# Mutating a minibinder against protein phnO

The target is protein phnO from Spirosomataceae.

Target sequence: MGVVKAPTGELTAPILSFTMLRPATSDDLPFVYESLCDLEETTLPYPAFERIYHANLSNSAVRYVLAEADNVPVGFASCHVQLLLHHAGPVAEIQELYVRPDYRSQGVGQQLIEWFMDEARQAGWVHLEVTSNRKRQRTHAFYERLGLVWTSHKFVWKPDSHFDEMGSTP

Starting binder: QPEPEYSEPEIALALLEIYLELRREGRPTTPEAFAERLRERGFSEGDIAVAMALLSDAKRLRRALEEALQ

Here is the predicted structure of the unmutated complex.
Amino acid sequence: MGVVKAPTGELTAPILSFTMLRPATSDDLPFVYESLCDLEETTLPYPAFERIYHANLSNSAVRYVLAEADNVPVGFASCHVQLLLHHAGPVAEIQELYVRPDYRSQGVGQQLIEWFMDEARQAGWVHLEVTSNRKRQRTHAFYERLGLVWTSHKFVWKPDSHFDEMGSTP
Amino acid sequence: QPEPEYSEPEIALALLEIYLELRREGRPTTPEAFAERLRERGFSEGDIAVAMALLSDAKRLRRALEEALQ
């Protein structure tokens, strides 16, 4: 009978990269801008983006959260809280959720959602909502796995910049 | 602040255990959550100061974990 080899469960530190969450700061603007341009697949107007970012950082109804892996930003999420009459209380909506492509499927997105779920429990928010791009079907499964339920569709109307062309009267 | 009572590898191992606990429970991995759990485990404020430094320095944390897990 041979000697039994030592357990193969030896753990290496590189496999266990910690993901840490924190509130966003003004210094995070470059990462957040690049992240949301990637998320929206377009170059967002920077002056407007910068103004909104800083205004929302000082807005107590808005939460901006960063995820860092090994002290490097890898994800961003935002949540907006509204006092809604038909809910008789605060309802929070996640407006952006982004994880760098090379860090996806590692639980970062889940940790960002868990941040808002934890605050919802502590602050007594009526519920937490998220808007999902319907082109991202894996995003629906992701939210459902976390316990969110798909309950409604969103209707959108956009102003037409050419709506009032000079027309002739009869 | 108080002197630390534990070595960096010991503190790093506790951080790893707490990280896994928080992830299993679906709780946010924030410096405040680590500090709270460290106090519950009897770590001093000196130990917690070292823990916070480790969380802010990934190379230092990884080195301490490698020592603890050998």

All structures and binding outcomes here are computational predictions, and none has been measured.

## Arg28, Phe30 and Met66

The first mutant has arginine in place of Pro28, phenylalanine in place of Thr30 and methionine in place of Glu66. In the binder's loop, Pro28 rests against target Trp115 and Asp118, and Thr30 against Leu21 and Trp115; Glu66 has no steady partner. The predicted verdict is strongly detrimental.

Arg28 gains a salt bridge to target Asp118 and a hydrogen bond to Gln122, but Phe30 and Met66 only graze the target. Perhaps the loop needs proline's rigidity and threonine's compactness more than extra polar bonds.

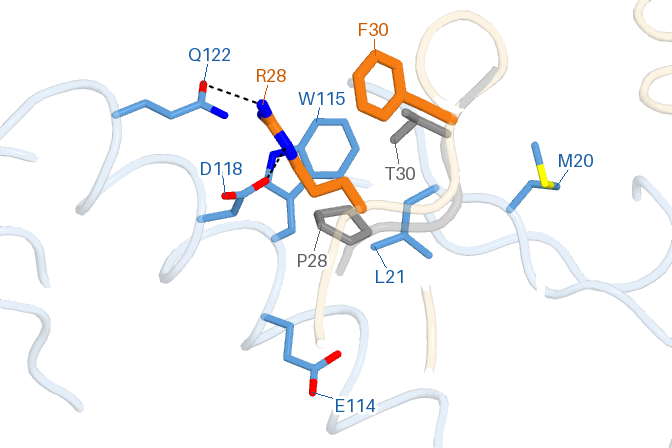
Arginine in place of Pro28 and phenylalanine in place of Thr30 near target Leu21, Trp115 and Asp118, with old side chains gray, new ones orange and target residues blue. Each close-up shows one of several predicted models, with close polar atoms joined by dashes; only those that persist from model to model count as bonds in the text.

## Trp55, Asn57 and Phe58

Back on the starting design, we put tryptophan in place of Leu55, asparagine in place of Asp57 and phenylalanine in place of Ala58. Leu55, on helix 3, meets target Phe18 and Met20, while Ala58, on helix 4, meets Asp70. Both hydrogen-bond through their backbones to target Asn71, which Asp57 brushes. Predicted affinity falls steeply.

No reliable complex emerges, possibly because the rings crowd a close-fitting surface.

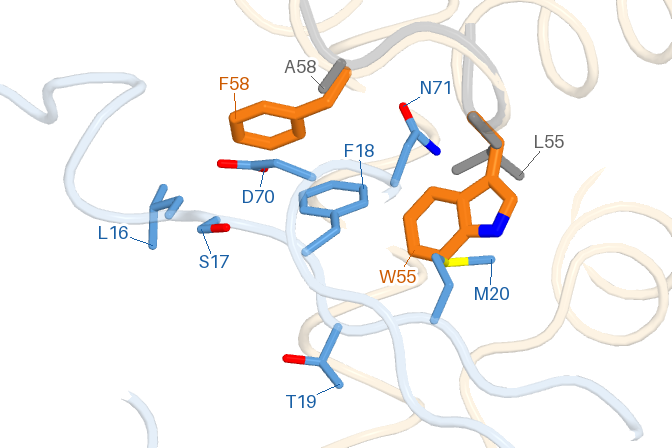
Tryptophan in place of Leu55 and phenylalanine in place of Ala58, overlaid on the earlier pose near target Phe18, Met20 and Asp70.

## Glu31 and Ser53

Next come glutamate in place of Pro31, which sits on helix 2 against target Met20, and serine in place of Ala53, which makes no lasting contact. The pair is predicted to favor complex formation and becomes the running best.

Glu31 only skims target Met20 and Ser53 stays off the interface, so the contacts do not explain the gain.

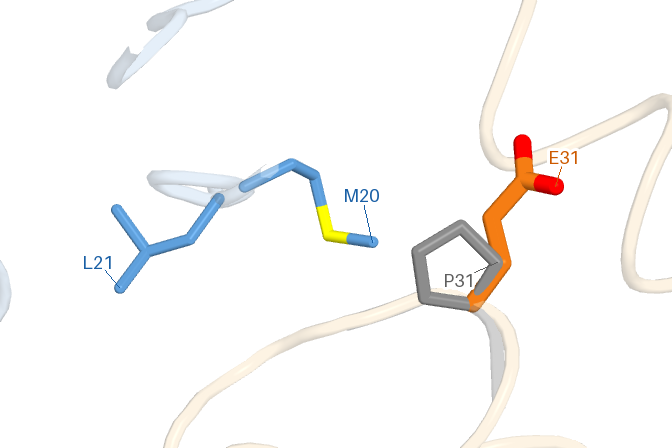
Glutamate in place of Pro31 beside target Met20 and Leu21.

## His55, Lys61 and Lys66

Keeping Glu31 and Ser53, we try histidine in place of Leu55, lysine in place of Leu61 and lysine in place of Glu66. Both leucines lie against target Phe18, while Glu66 is unengaged. The computed effect is severely detrimental.

The mutant cannot be placed with confidence. Polar groups probably make poor substitutes for the hydrocarbon around that ring.

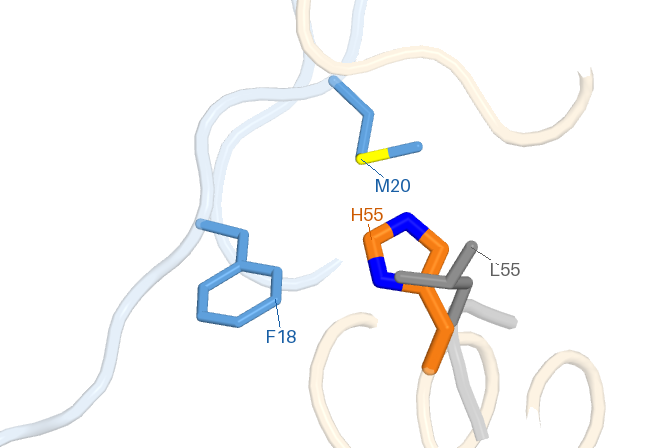
Histidine in place of Leu55, superimposed on the earlier pose by target Phe18 and Met20.

## Glu16, Phe19 and Pro55

This mutant carries glutamate in place of Leu16, phenylalanine in place of Tyr19 and proline in place of Leu55. All three original residues touch target Phe18, and Tyr19, on helix 1, also hydrogen-bonds to the backbone of target Thr19. Modelled affinity drops sharply.

The binding mode becomes uncertain. A charge beside the ring, a missing hydroxyl or a proline disturbing helix 3 could each be responsible.

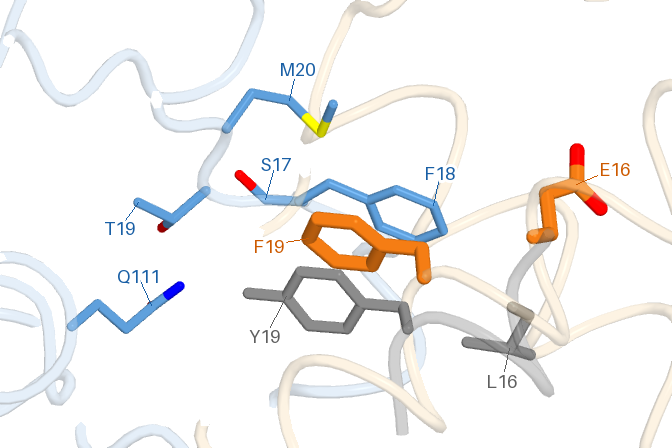
Phenylalanine in place of Tyr19 and glutamate in place of Leu16, overlaid on the earlier pose near target Phe18 and Thr19.

## Lys31, Ala56 and Arg58

Here we have lysine in place of Glu31, alanine in place of Ser56 and arginine in place of Ala58. Glu31 and Ser56 lightly touch target Met20 and Asn71 respectively; Ala58 sits against Asp70 and bonds to Asn71. The combination is expected to disfavor complex formation.

Lys31 remains marginal, Ala56's backbone bonds to target Asn71, and Arg58 reaches Phe18 and forms a salt bridge with Asp70. However, binder residues 55 and 58 lose their bonds to Asn71, and Leu15 leaves Phe18. Accommodating arginine may disturb its neighbors.

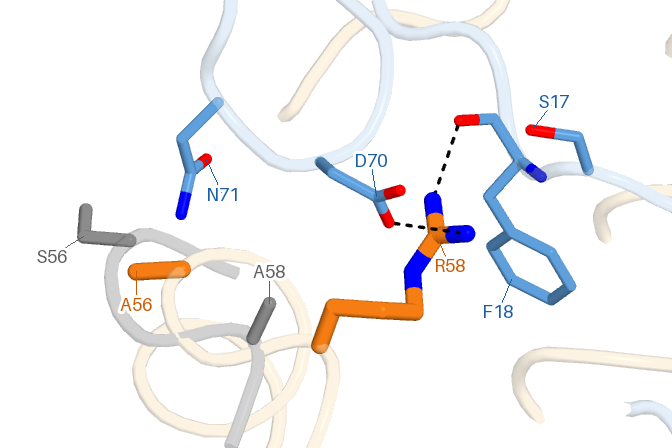
Arginine in place of Ala58 and alanine in place of Ser56 near target Phe18, Asp70 and Asn71.

## Leu23 and His57

Now we put leucine in place of Arg23 and histidine in place of Asp57. Arg23, on helix 1, lies along target Gln111 and forms a salt bridge with Glu114; Asp57 grazes Asn71. The prediction is unfavorable, and the running best stands.

Leu23 keeps the contact with target Gln111, and His57 stays peripheral. The lost salt bridge is the likeliest cost.

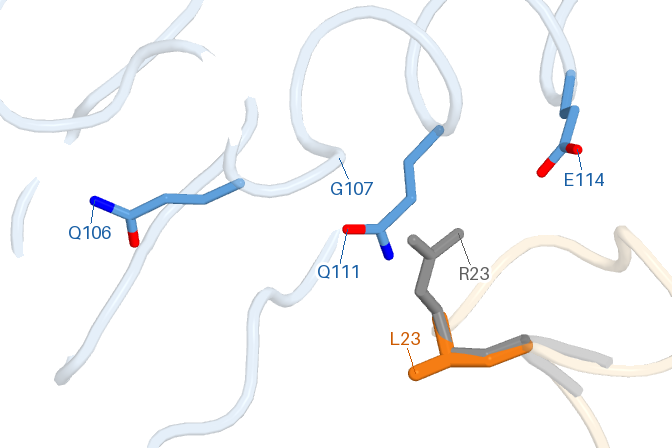
Leucine in place of Arg23 beside target Gln111 and Glu114.

## Gln23 and Thr34

The next pair is glutamine in place of Arg23, the partner of target Glu114, and threonine in place of Phe34, which reaches from helix 2 to target Phe18 and Met20. Predicted binding weakens greatly.

There is no dependable pose to inspect. Glutamine lacks arginine's charge, and threonine probably leaves a hydrophobic gap.

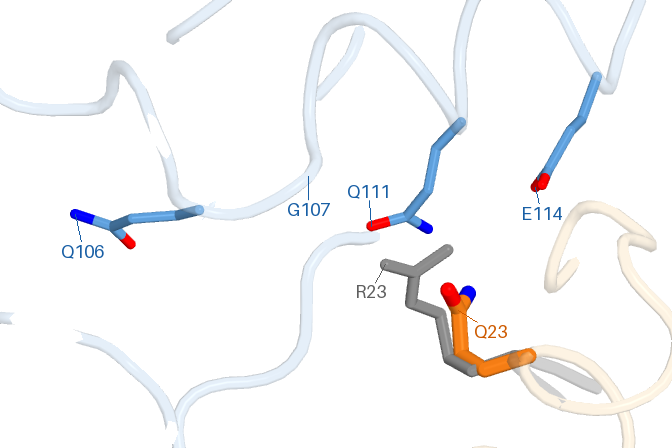
Glutamine in place of Arg23, set onto the earlier pose near target Gln111 and Glu114.

## His27 and Tyr34

We then try histidine in place of Arg27, the loop residue paired with target Asp118, and tyrosine in place of Phe34, against target Phe18 and Met20. The pair is predicted to strongly disfavor complex formation.

The mutant finds no convincing placement. Mostly neutral histidine may not sustain the salt bridge, and tyrosine may bury an unpaired hydroxyl.

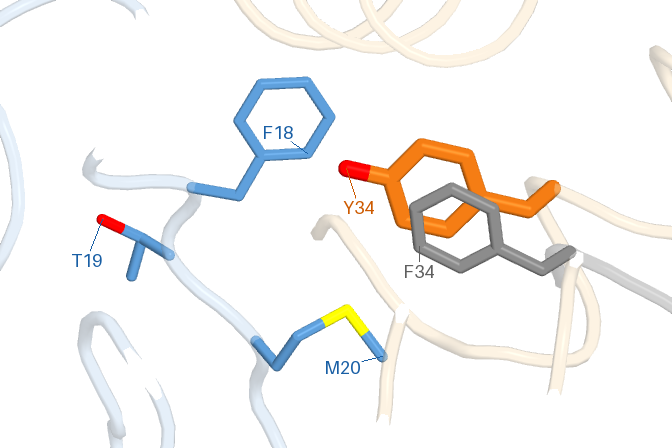
Tyrosine in place of Phe34 near target Phe18, Thr19 and Met20.

## Ile16 and Val26

This mutant has isoleucine in place of Leu16, which touches target Phe18, and valine in place of Gly26, a loop residue skirting target Glu114 and Arg121. The modelled result is much worse than the running best.

Ile16 keeps target Phe18 and adds Ile15, while Val26 settles against Glu114, so lost contacts are not the explanation. The loop may need a backbone conformation that glycine adopts more easily.

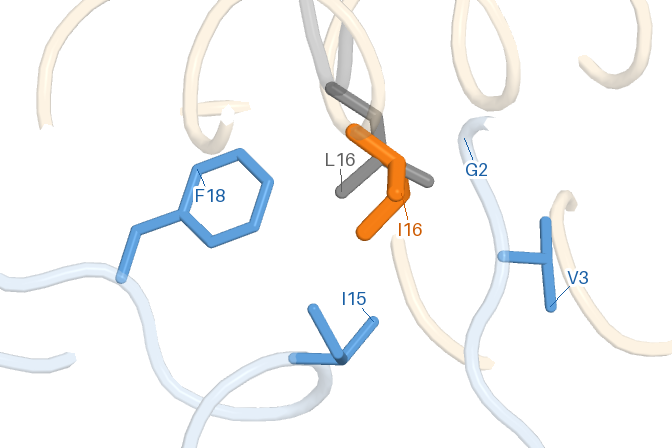
Isoleucine in place of Leu16 beside target Ile15 and Phe18.

## Ala55 and Phe65

Next is alanine in place of Leu55, against target Phe18 and Met20, with phenylalanine in place of Leu65, on helix 4 against target Leu16. Computed affinity falls a long way.

The binder shifts. Ala55 scarcely reaches its partners, Phe65 meets target Pro14, and Ala58 loses its bond to Asn71. New contacts, including binder Tyr19 with target Ile15 and Ser56 with Asn71, apparently cannot compensate. Alanine may simply be too small here.

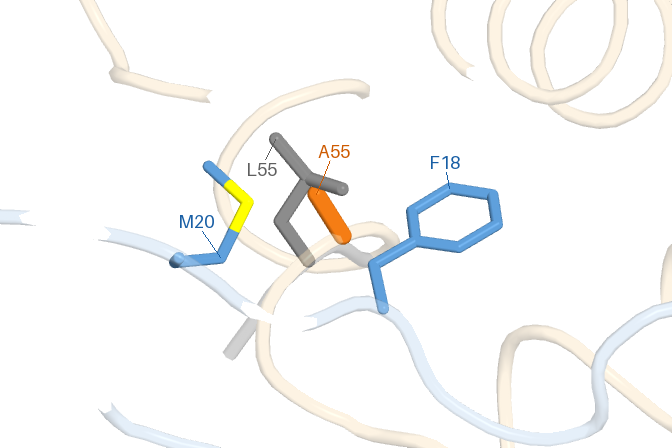
Alanine in place of Leu55 near target Phe18 and Met20, with the old binder laid onto the new pose.

## Lys23, Trp34 and Pro69

Here the mutations are lysine in place of Arg23, tryptophan in place of Phe34 and proline in place of Leu69. Arg23 engages target Gln111 and Glu114, Phe34 meets Phe18 and Met20, and Leu69, on helix 4, brushes Leu16. Together they are expected to hinder complex formation severely.

No trustworthy pose results. Lysine preserves the charge but has less reach, tryptophan may be too large, and proline may fray the helix.

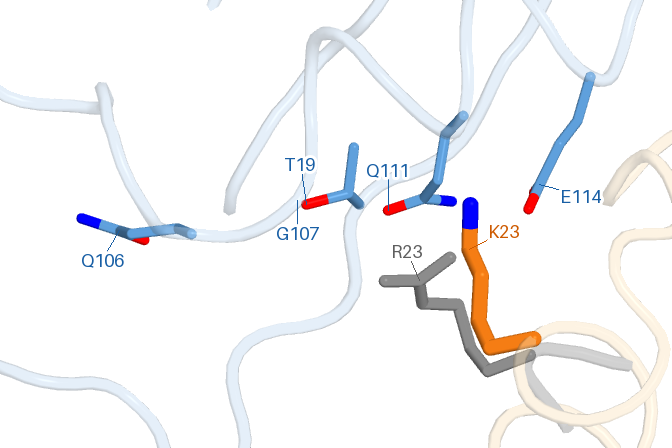
Lysine in place of Arg23, overlaid on the earlier pose by target Gln111 and Glu114.

## Arg19, Phe23 and Phe58

We put arginine in place of Tyr19, phenylalanine in place of Arg23 and phenylalanine in place of Ala58. The originals engage, respectively, target Phe18 and Thr19, Gln111 and Glu114, and Asp70 and Asn71. The predicted verdict is heavily detrimental.

The complex is poorly defined, plausibly because a charge now faces a hydrophobic ring while aromatic groups face acids.

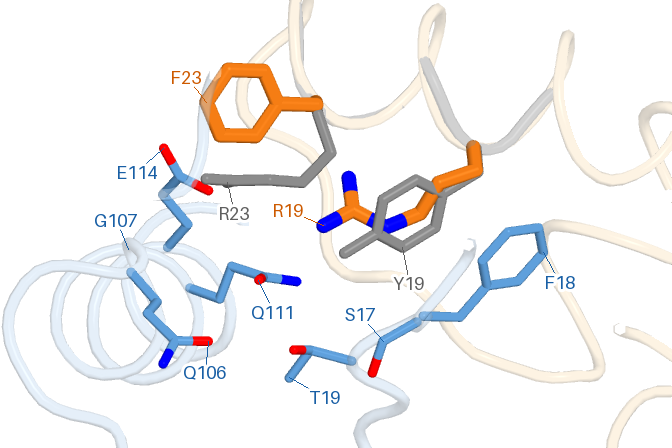
Arginine in place of Tyr19 and phenylalanine in place of Arg23, superimposed on the earlier pose near target Phe18, Gln111 and Glu114.

## Glu26 and Tyr62

This mutant brings glutamate in place of Gly26, close to target Glu114 and Arg121, and tyrosine in place of Arg62, on helix 4 and here only loosely touching target Leu16 and Asp70. Expected affinity declines steeply.

The pose is unreliable. Both mutations make the binder more negative near target acids, and losing glycine may strain the loop.

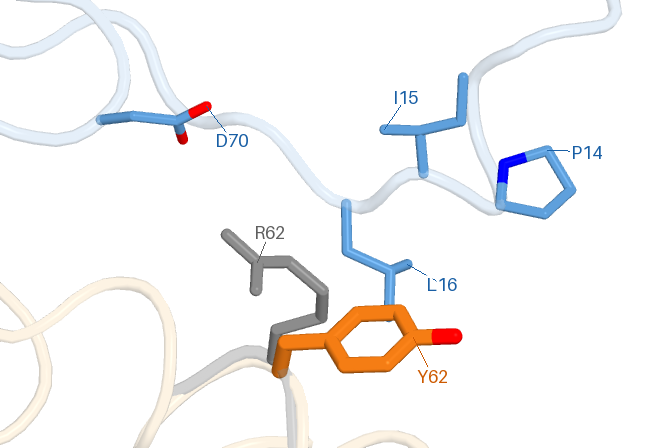
Tyrosine in place of Arg62, set onto the earlier pose near target Leu16 and Asp70.

## Lys27, Arg36 and Arg66

Now come lysine in place of Arg27, arginine in place of Glu36 and arginine in place of Glu66. Arg27 forms a salt bridge with target Asp118; neither glutamate has a steady partner. The set is predicted to favor complex formation and becomes the running best.

Lys27 keeps the salt bridge, Arg36 stays clear, and Arg66 grazes target Leu16. A less negative binder may suit the target's acids, but no single mutation can be credited.

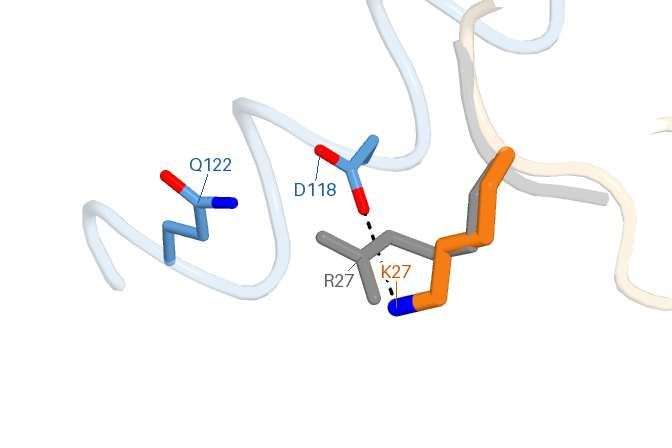
Lysine in place of Arg27 beside target Asp118 and Gln122.

## Ala56 and Arg58

On that new background, we try alanine in place of Ser56, which brushes target Asn71, and arginine in place of Ala58, which contacts Asp70 and Asn71. The computed effect is detrimental.

Ala56 stays marginal. Arg58 touches target Asp70 and hydrogen-bonds to the Phe18 backbone, but the bonds from binder residues 55 and 58 to Asn71 disappear again. The pair evidently carries a cost even without Lys31.

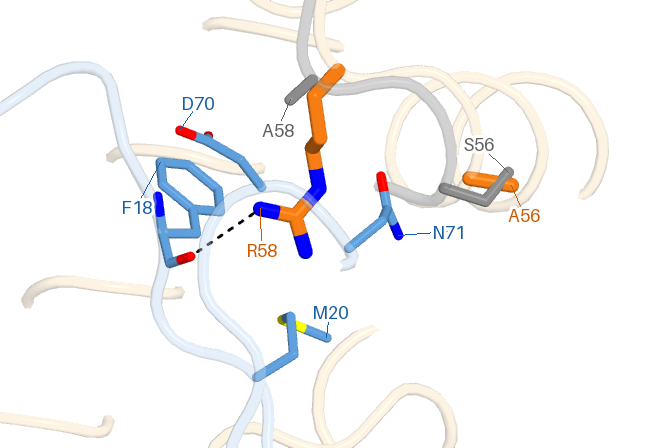
Arginine in place of Ala58 and alanine in place of Ser56 near target Phe18, Met20, Asp70 and Asn71.

## What the predictions favor

The overall best carries Lys27, Glu31, Arg36, Ser53 and Arg66. It has a confidently modelled interface and is predicted to bind better than the starting design.

Final binder: QPEPEYSEPEIALALLEIYLELRREGKPTTEEAFARRLRERGFSEGDIAVAMSLLSDAKRLRRALREALQ

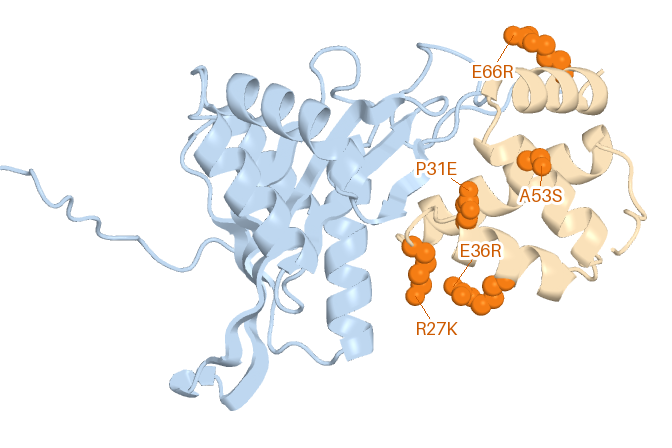
The final complex, with the target pale blue, the binder pale orange and side chains that differ from the start as orange spheres.

The predictions favor a hydrophobic cradle for target Phe18, built from binder Leu15, Leu16, Tyr19, Phe34, Leu55 and Leu61, with Phe34 and Leu55 also covering Met20. Binder Tyr19 and Thr29 hydrogen-bond to the backbone of the target's strand, while compact Pro28 and Thr30 lie against its Trp115.

Around this center, the models favor positive side chains facing target acids: Arg23 for Glu114, lysine or arginine at 27 for Asp118, and Arg62 for Asp70. Small Ala58 appears to preserve the backbone bonds to target Asn71.

Since mutations always come in groups, individual preferences remain inferences. Still, the predictions argue against resizing the cradle's residues or making them polar, removing those positive charges, replacing Gly26 or adding bulk at 58. The modelled gains come from peripheral changes that leave the central contacts and salt bridges in place.